# Mutating a minibinder against a halobacterial TrkA domain protein

The target is a TrkA C-terminal domain-containing protein from Halobacteria, possibly just one domain of it.

Target sequence: MLSLAAVNGRMLASIVLEEEILSPGTQLKLVRTTALGAVGTSLADADIRNRTGCTVVAAERDGKVVTNPEASFVVEADDELVVAGTDENISRFQRQFVS

Starting binder sequence: PSIRDLIRIAKQIIKAAKNDPNYEEIIRLARKLYDAVRETEEIDDEELREALLQTAESIMKEAEKLKKDPDDDDKREQIIFLAAFAIILLRSN

Co-folded model of the target and the binder:
């Protein structure tokens, strides 16, 4: 069974060099996080990219990873999302959806 | 193919998506990644293998969309993030 816990604990810093391609000095990160503020809504309705600048890359549900989930994917309370963005994007995501 | 070979392919996808993306090259590399993930004996966790196959397939699908709309910076970024996710999964093996 694949677990994002092992991914999260190991991989947050490892993509920094590869992600400077958007502009010099800008670092992109992938973060594993809950999204309690989006529970019961689809990814389309949560409008995460416009509200935070983050991109949803994957979701984990019941120990199983769904890569590139469809816009119709409805977030559940025990889901964890893998989101990508700058530090500012991730801060906006955390303020709006994590608490 | 080794885990290192798979990571190299994923890094090549990121490079191909940078600046002036070459979507035919991205599609070719994503297929190469897919086939290499299927063939490698270094992945023992079949759920990890399946996640990697899904990731490579998603890259191919997004690159096909980018081919139809080359100015779609969101799709280009999605491809980069999916390839980065593949690297994270491979390193977690």
């Amino acid at each position: 069974m694949l677990s994002l816990a092992a991914v999260n604990g190991r991989m947050l810093a490892s993509i920094v060099l590869e992600e400077e391609i958007l502009s010099p000095g800008t670092q992109l990160k992938l973060v594993r996080t809950t999204a309690l503020g989006a529970v019961g809504t689809s990814l389309a309705d949560a409008d995460i990219r416009n509200r935070t600048g983050c991109t949803v890359v994957a979701a984990e549900r019941d120990g199983k990873v769904v890569t590139n989930p469809e816009a119709s994917f409805v977030v559940e309370a025990d889901d964890e999302l893998v989101v990508a963005g700058t530090d500012e994007n991730i801060s906006r995501f955390q303020r709006q959806f994590v608490s | 193919p080794s885990i290192r070979d798979l990571i190299r392919i994923a890094k090549q996808i990121i490079k191909a998506a940078k600046n002036d993306p070459n979507y035919e090259e991205i599609i070719r590399l994503a297929r190469k990644l897919y086939d290499a993930v299927r063939e490698t004996e270094e992945i023992d966790d079949e759920e990890l293998r399946e996640a990697l196959l899904q990731t490579a397939e998603s890259i191919m699908k997004e690159a096909e969309k980018l081919k139809k709309d080359p100015d779609d910076d969101d799709k280009r970024e999605q491809i980069i993030f999916l390839a980065a996710f593949a690297i994270i999964l491979l390193r977690s093996n």

Every structure and binding outcome here comes from computation, not from experiment.

## Step 1: Glu47Pro, Leu48Glu, Leu82Glu

The starting binder is the template until a variant improves on it. Its Glu47 grazes target Leu2 and Gly63, Leu48 has no lasting contact, and Leu82 rests against target Asn68. What do a proline and two glutamates do here?

Prediction: Computed binding goes down sharply, and no reliable pose emerges. Proline may disrupt helix 3, and charges in place of leucines may disturb the binder's packing.

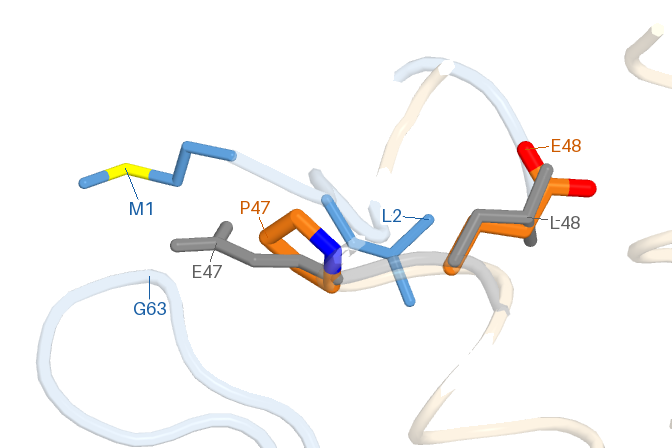
Glu47Pro and Leu48Glu overlaid on the template's pose, with old side chains gray, new ones orange, and target Met1, Leu2 and Gly63 blue. These views use one predicted model apiece and draw its polar contacts as dashes; the text counts only contacts that most of the models share.

## Step 2: Asp45Ser, Glu47Phe, Thr55Ser

Binder Asp45 and Glu47 both brush target Leu2, while binder Thr55 packs against target Thr67 and hydrogen-bonds to it. How does replacing all three turn out?

Prediction: A large predicted loss. The binder cannot be placed with confidence, so no contacts reveal which mutation is responsible.

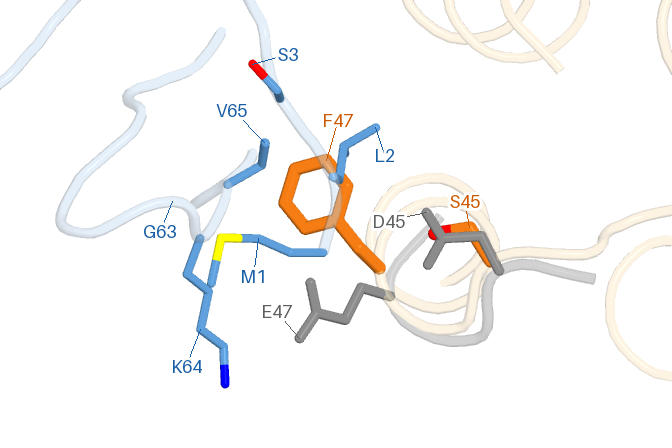
Glu47Phe and Asp45Ser overlaid on the template's pose, near target Leu2, Gly63 and Lys64.

## Step 3: Asn19Asp, Asp45Gln, Leu89Tyr

Binder Asn19 and Leu89 have no steady partner, and Asp45 only skims target Leu2. What comes of mutating these peripheral positions?

Prediction: The variant is a poorer predicted binder. Tyr89 reaches target Val65, while Asp19 and Gln45 make no stable contact. These small differences do not explain the loss.

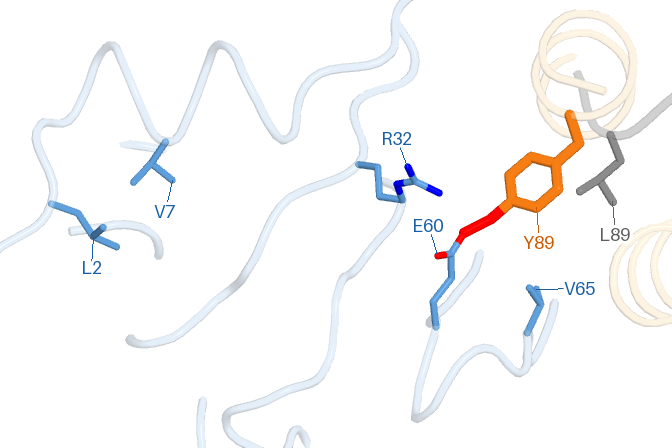
Leu89Tyr with target Arg32, Glu60 and Val65.

## Step 4: Glu47Phe, Gln54Ser

Binder Glu47 sits loosely by target Leu2 and Gly63, and Gln54 hydrogen-bonds to the backbone of target Thr67. What if the first grows and the second shrinks?

Prediction: The pair is predicted to destabilize the complex greatly, leaving the pose uncertain. Glu47Phe, shared with step 2, is a suspect on this template, though neither step isolates it.

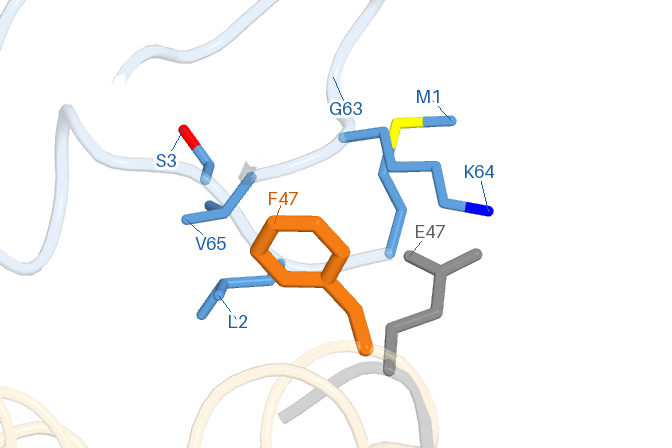
Glu47Phe overlaid on the template's pose, near target Leu2, Gly63 and Val65.

## Step 5: Gln78Met, Phe81Gly

On binder helix 4, Gln78 hydrogen-bonds to the target's Val56 backbone and Asn68. Phe81 lies against target Leu28, Thr55 and Ala84. What follows when the amide and the ring go?

Prediction: Computed binding goes up, and this variant becomes the template. Met78 packs against target Thr55 and Asn68, while Gly81 just reaches target Leu30 and Val57. Removing the ring may let the helix settle against the target's strands, with flexible methionine adapting to their surface, but the two effects cannot be separated.

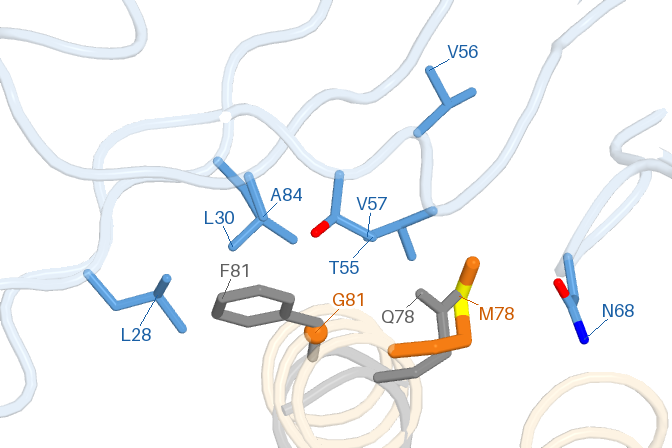
Gln78Met and Phe81Gly with target Leu28, Thr55, Val57 and Asn68.

## Step 6: Glu47Met, Ala51Leu, Phe85Ala

Binder Glu47 grazes target Met1 and Gly63, and Ala51 grazes target Thr67. Phe85 nestles among target Leu30, Val57, Ala58, Val65, Thr67 and Val82. How does redistributing this bulk fare?

Prediction: The design is predicted to bind far worse and has no dependable pose. Alanine probably leaves the hydrophobic patch under Phe85 unfilled, although Leu51 could also crowd the interface.

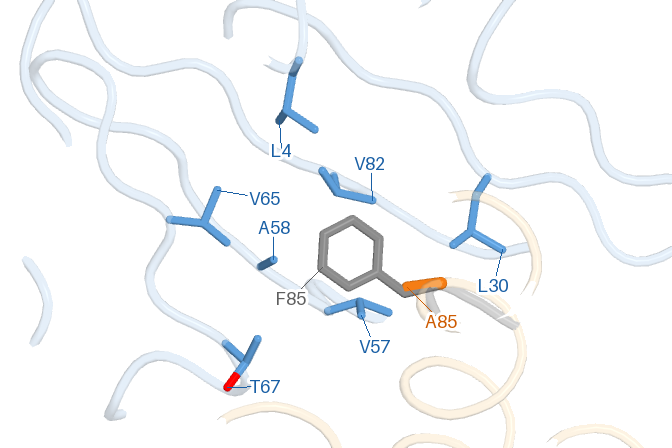
Phe85Ala overlaid on the template's pose, with target Leu30, Val57, Val65 and Val82.

## Step 7: Gln54Ser, Thr55Ser, Ile88Ser

Binder Gln54 now hydrogen-bonds to target Val65 and Thr67, and binder Thr55 lightly touches the latter. Ile88 leans on target Ala13, Ile15 and Leu30. What do three serines bring?

Prediction: A predicted gain, so all three join the template. Ser54 hydrogen-bonds to target Thr67, including through its own backbone, and binder Leu82 now packs there too. Ser55 and Ser88 make only faint contact. Smaller side chains may allow a closer fit around this threonine.

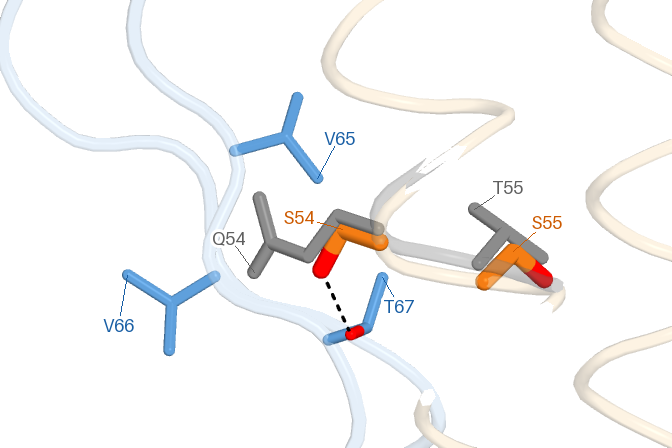
Gln54Ser and Thr55Ser with target Val65, Val66 and Thr67.

## Step 8: Lys11Phe, Met78Glu

Binder Lys11 forms a salt bridge with target Glu20 and touches target Ile21. Met78 rests on target Thr55 and Asn68. What happens when one position loses a charge and the other acquires one?

Prediction: Computed binding goes down. Phe11 meets target Ile15 and Glu78 pairs with target Arg49, but binder Ser54 loses its hydrogen bonds to target Thr67. The new salt bridge apparently does not repay the lost interactions.

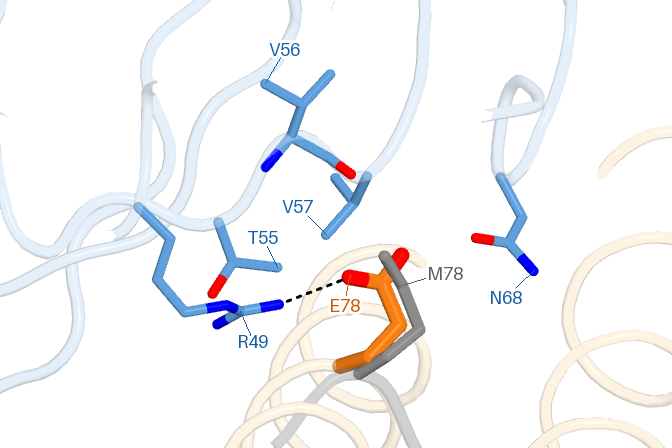
Met78Glu with target Arg49, Thr55 and Asn68.

## Step 9: Lys11Arg, Arg76Lys, Glu77Met

Binder Lys11 and Glu77 form salt bridges with target Glu20 and Arg49, respectively, while Arg76 has no regular partner. How does the complex respond to these swaps?

Prediction: Computed binding is essentially unchanged, and the template stays. Arg11 and Lys76 make no steady contact, while Met77 packs against target Leu28, perhaps offsetting the lost bridges.

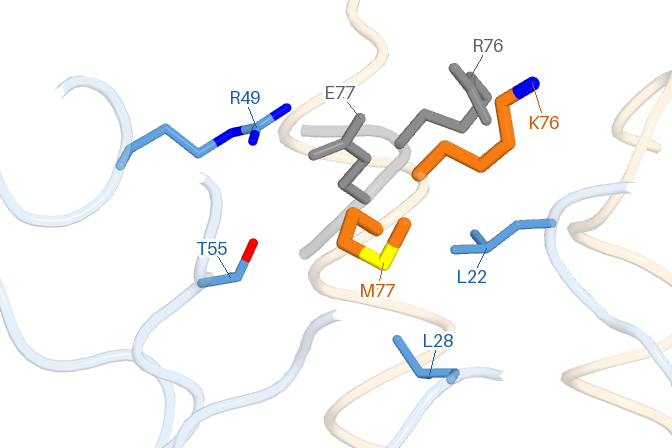
Glu77Met and Arg76Lys with target Leu28 and Arg49.

## Step 10: Ser55Leu, Ser58Gly, Ile87Tyr

Binder Ser55 skims target Thr67, Ser58 hydrogen-bonds to it, and Ile87 brushes target Leu17. What is the effect of two larger residues and a glycine?

Prediction: This is a much poorer predicted binder. Leu55 packs against target Thr67 and Tyr87 against target Ile15, but Gly58 loses contact, and binder Ser54 and Leu82 each give up an interaction with that threonine. Disturbing this cluster is a plausible cause, and glycine may also loosen helix 3.

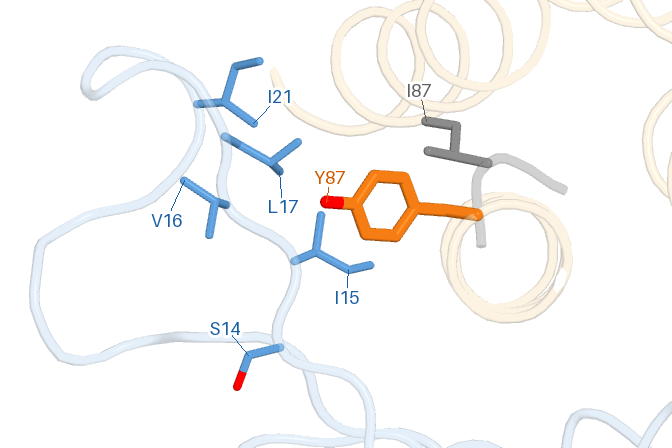
Ile87Tyr with target Ile15, Leu17 and Ile21.

## Step 11: Ser55Ala, Gly81Glu

Binder Ser55 lightly touches target Thr67, as Gly81 does target Leu30 and Val57. What do alanine and glutamate make of these spots?

Prediction: They are predicted to destabilize the complex. Ala55 still only grazes its partner. Glu81 packs against target Leu28 and Ala84, pairs with target Arg49 and hydrogen-bonds to target Thr55. However, binder Ser54 and Ser58 lose their bonds to target Thr67, suggesting that a long side chain at 81 compromises the fit elsewhere.

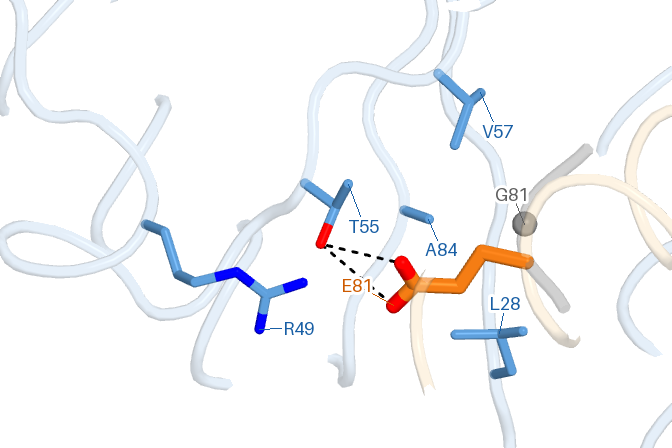
Gly81Glu with target Leu28, Arg49, Thr55 and Ala84.

## Step 12: Ile14Trp, Glu62Asp, Asp74Arg

Binder Ile14 contacts target Leu17 and Ile21, Glu62 hydrogen-bonds to target Asn68, and Asp74 forms a salt bridge with target Arg49. Where do these changes in size and charge lead?

Prediction: Computed binding drops steeply, with no trustworthy pose. Arg74 would probably repel target Arg49, though the bulky tryptophan or shorter aspartate may contribute.

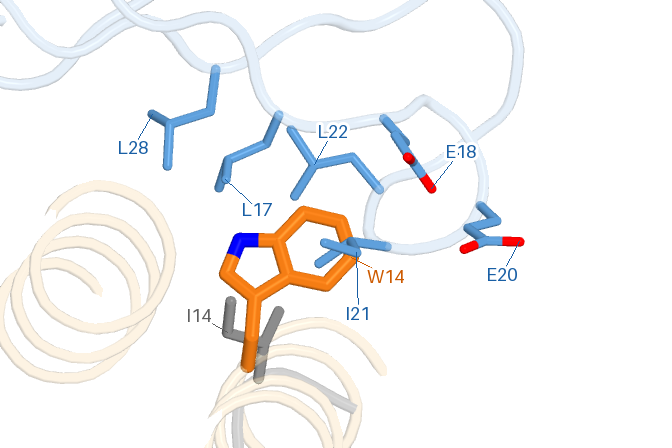
Ile14Trp overlaid on the template's pose, with target Leu17 and Ile21.

## Step 13: Glu47Phe, Glu62Asn

In this template, binder Glu47 forms a salt bridge with target Lys64, while Glu62 packs against and hydrogen-bonds to target Asn68. What if both become neutral?

Prediction: The variant is predicted to bind worse. Phe47 lies across target Gly63, Lys64 and Val65, but Asn62 scarcely reaches target Asn68. The ring's packing may be too little to replace two polar interactions.

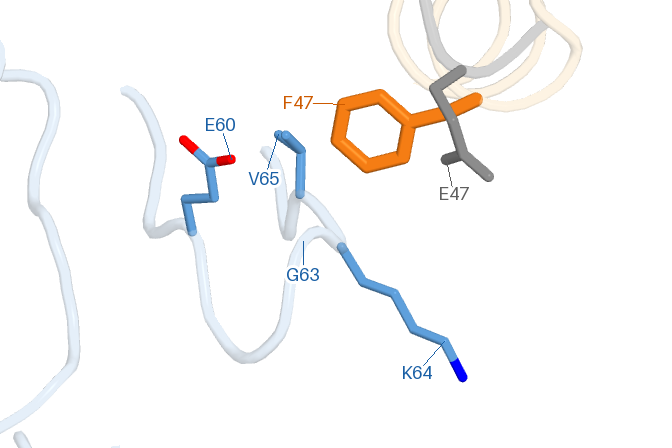
Glu47Phe with target Gly63, Lys64 and Val65.

## Step 14: Asp74Pro, Glu77Ala, Leu82Pro

Binder Asp74 and Glu77 both pair with target Arg49, and Leu82 sits on target Val57 and Thr67. How does helix 4 take these mutations?

Prediction: The predicted loss is large, and the binder shifts. Pro74 still touches target Arg49 and the Ala77 backbone bonds to target Thr55, but both salt bridges vanish and Pro82 makes only glancing contacts. Proline lacks the backbone NH that a helix uses for hydrogen bonding, so distortion is likely.

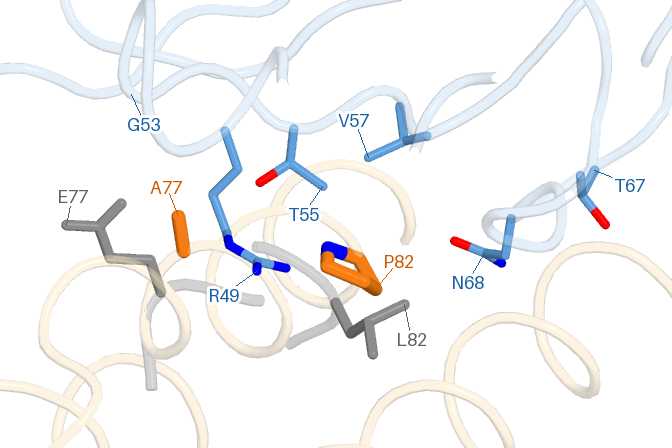
Leu82Pro and Glu77Ala with target Arg49, Thr55, Val57 and Thr67.

## Step 15: Glu77Lys, Leu82Val, Phe85Ile

Binder Glu77 pairs with target Arg49. Leu82 and Phe85 share target Val57 and Thr67, and the ring also covers target Ala58, Val65 and Val82. What results from a reversed charge and two smaller hydrophobic residues?

Prediction: Computed binding goes down and the pose moves. Lys77 finds target Leu28, Gly53, Thr55 and Ala84, but Val82 hardly reaches its partners, and Ile85 packs only against target Leu12 and Thr67. The shorter, branched side chains seem to cover the patch poorly.

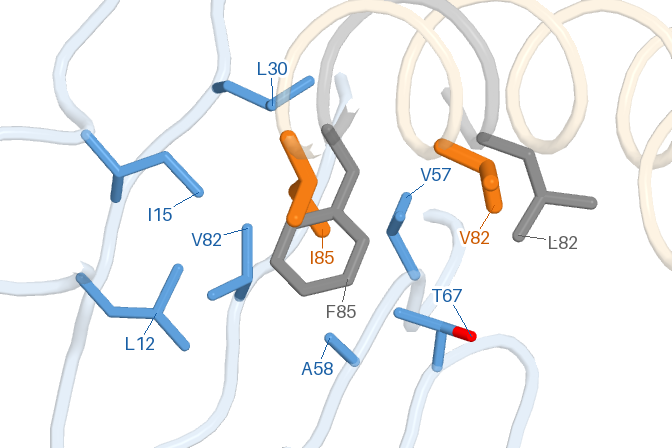
Phe85Ile and Leu82Val with target Leu12, Val57 and Thr67.

## Step 16: Glu47Arg, Glu77Met, Phe85Tyr

Binder Glu47 and Glu77 pair with target Lys64 and Arg49, respectively, and Phe85 occupies the patch around target Val57 and Val82. What comes of replacing both acids and giving the ring a hydroxyl?

Prediction: This is a better predicted binder and becomes the template. Tyr85 packs against target Leu12, Leu30, Ala58, Val65 and Val82 and hydrogen-bonds to target Glu60. Arg47 bonds to the backbone of target Asp62, and Met77 meets target Leu28. Tyrosine plausibly suits a hydrophobic patch with an acidic rim, though its share of the gain is not isolated.

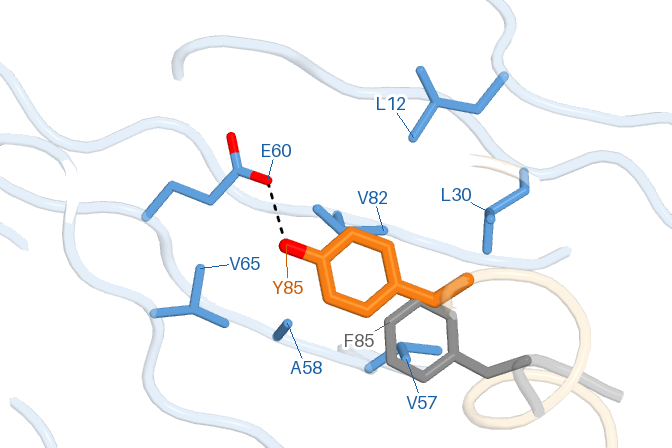
Phe85Tyr with target Leu12, Leu30, Glu60 and Val82.

## Step 17: Ala51Gln, Met78Pro, Tyr85Phe

Binder Ala51 touches target Val65, Met78 spans target Thr55, Val57 and Asn68, and Tyr85 bonds to target Glu60. How does this trio of mutations fare?

Prediction: It is predicted to destabilize the complex severely. Gln51 keeps the old partner, Pro78 retains only target Thr55, and Phe85 stays in the patch without the hydrogen bond. Proline within helix 4 may compound the loss of the hydroxyl.

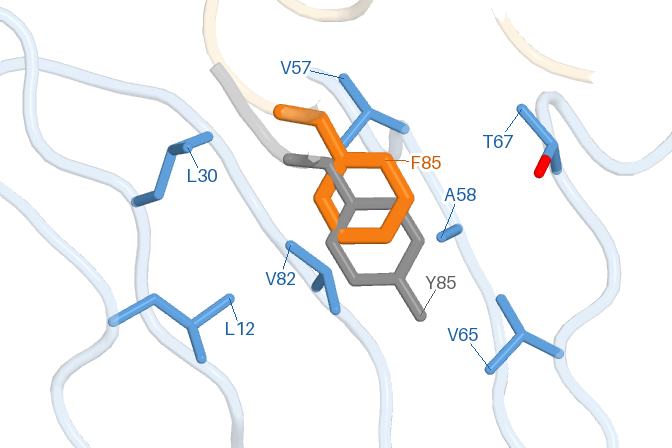
Tyr85Phe with target Leu12, Val57, Val65 and Val82.

## Step 18: Asn19Arg, Arg47Leu

Binder Asn19 brushes target Glu20 and Ile21, while Arg47 engages target Asp62 and Gly63. What happens when one arginine is added and another removed?

Prediction: Computed binding holds about level, and the template is kept. Arg19 rests against target Glu20, and Leu47 merely skims target Gly63 and Lys64. The Arg47 hydrogen bond appears dispensable, unless Arg19 compensates.

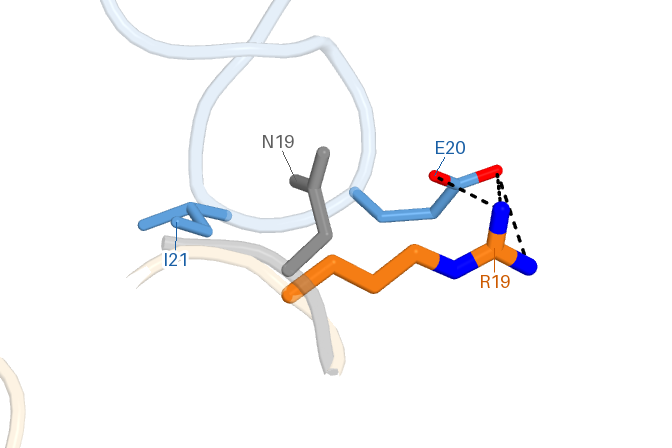
Asn19Arg with target Glu20 and Ile21.

## The final design and what the target wants

The best design comes from step 16 and is predicted to bind far better than the start. It carries Glu47Arg, Gln54Ser, Thr55Ser, Glu77Met, Gln78Met, Phe81Gly, Phe85Tyr and Ile88Ser.

Final sequence: PSIRDLIRIAKQIIKAAKNDPNYEEIIRLARKLYDAVRETEEIDDERLREALLSSAESIMKEAEKLKKDPDDDDKRMMIIGLAAYAISLLRSN

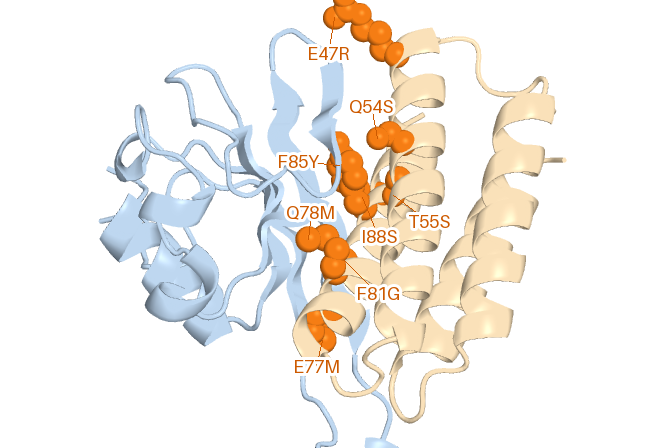
The final complex, with the target pale blue, the binder pale orange and side chains that differ from the start as orange spheres.

The predictions favor a binder whose helix 4 lays hydrophobic side chains across the target's strands. Position 85 suits an aromatic ring, with tyrosine also reaching target Glu60. Methionine at 78 and leucine at 82 cover target Val57, while 81 and 88 can be small. An acid at 74 complements target Arg49, and 77 accepts glutamate or methionine.

On helix 3, the predictions favor serines at 54 and 58 for hydrogen bonds to target Thr67, and a glutamate at 62 long enough to reach target Asn68.

Because the mutations come in groups, these preferences are inferences. With that caution, the predictions disfavor prolines in either helix, loss of the ring at 85, a positive charge at 74, and new contacts made at the expense of the hydrogen bonds to target Thr67.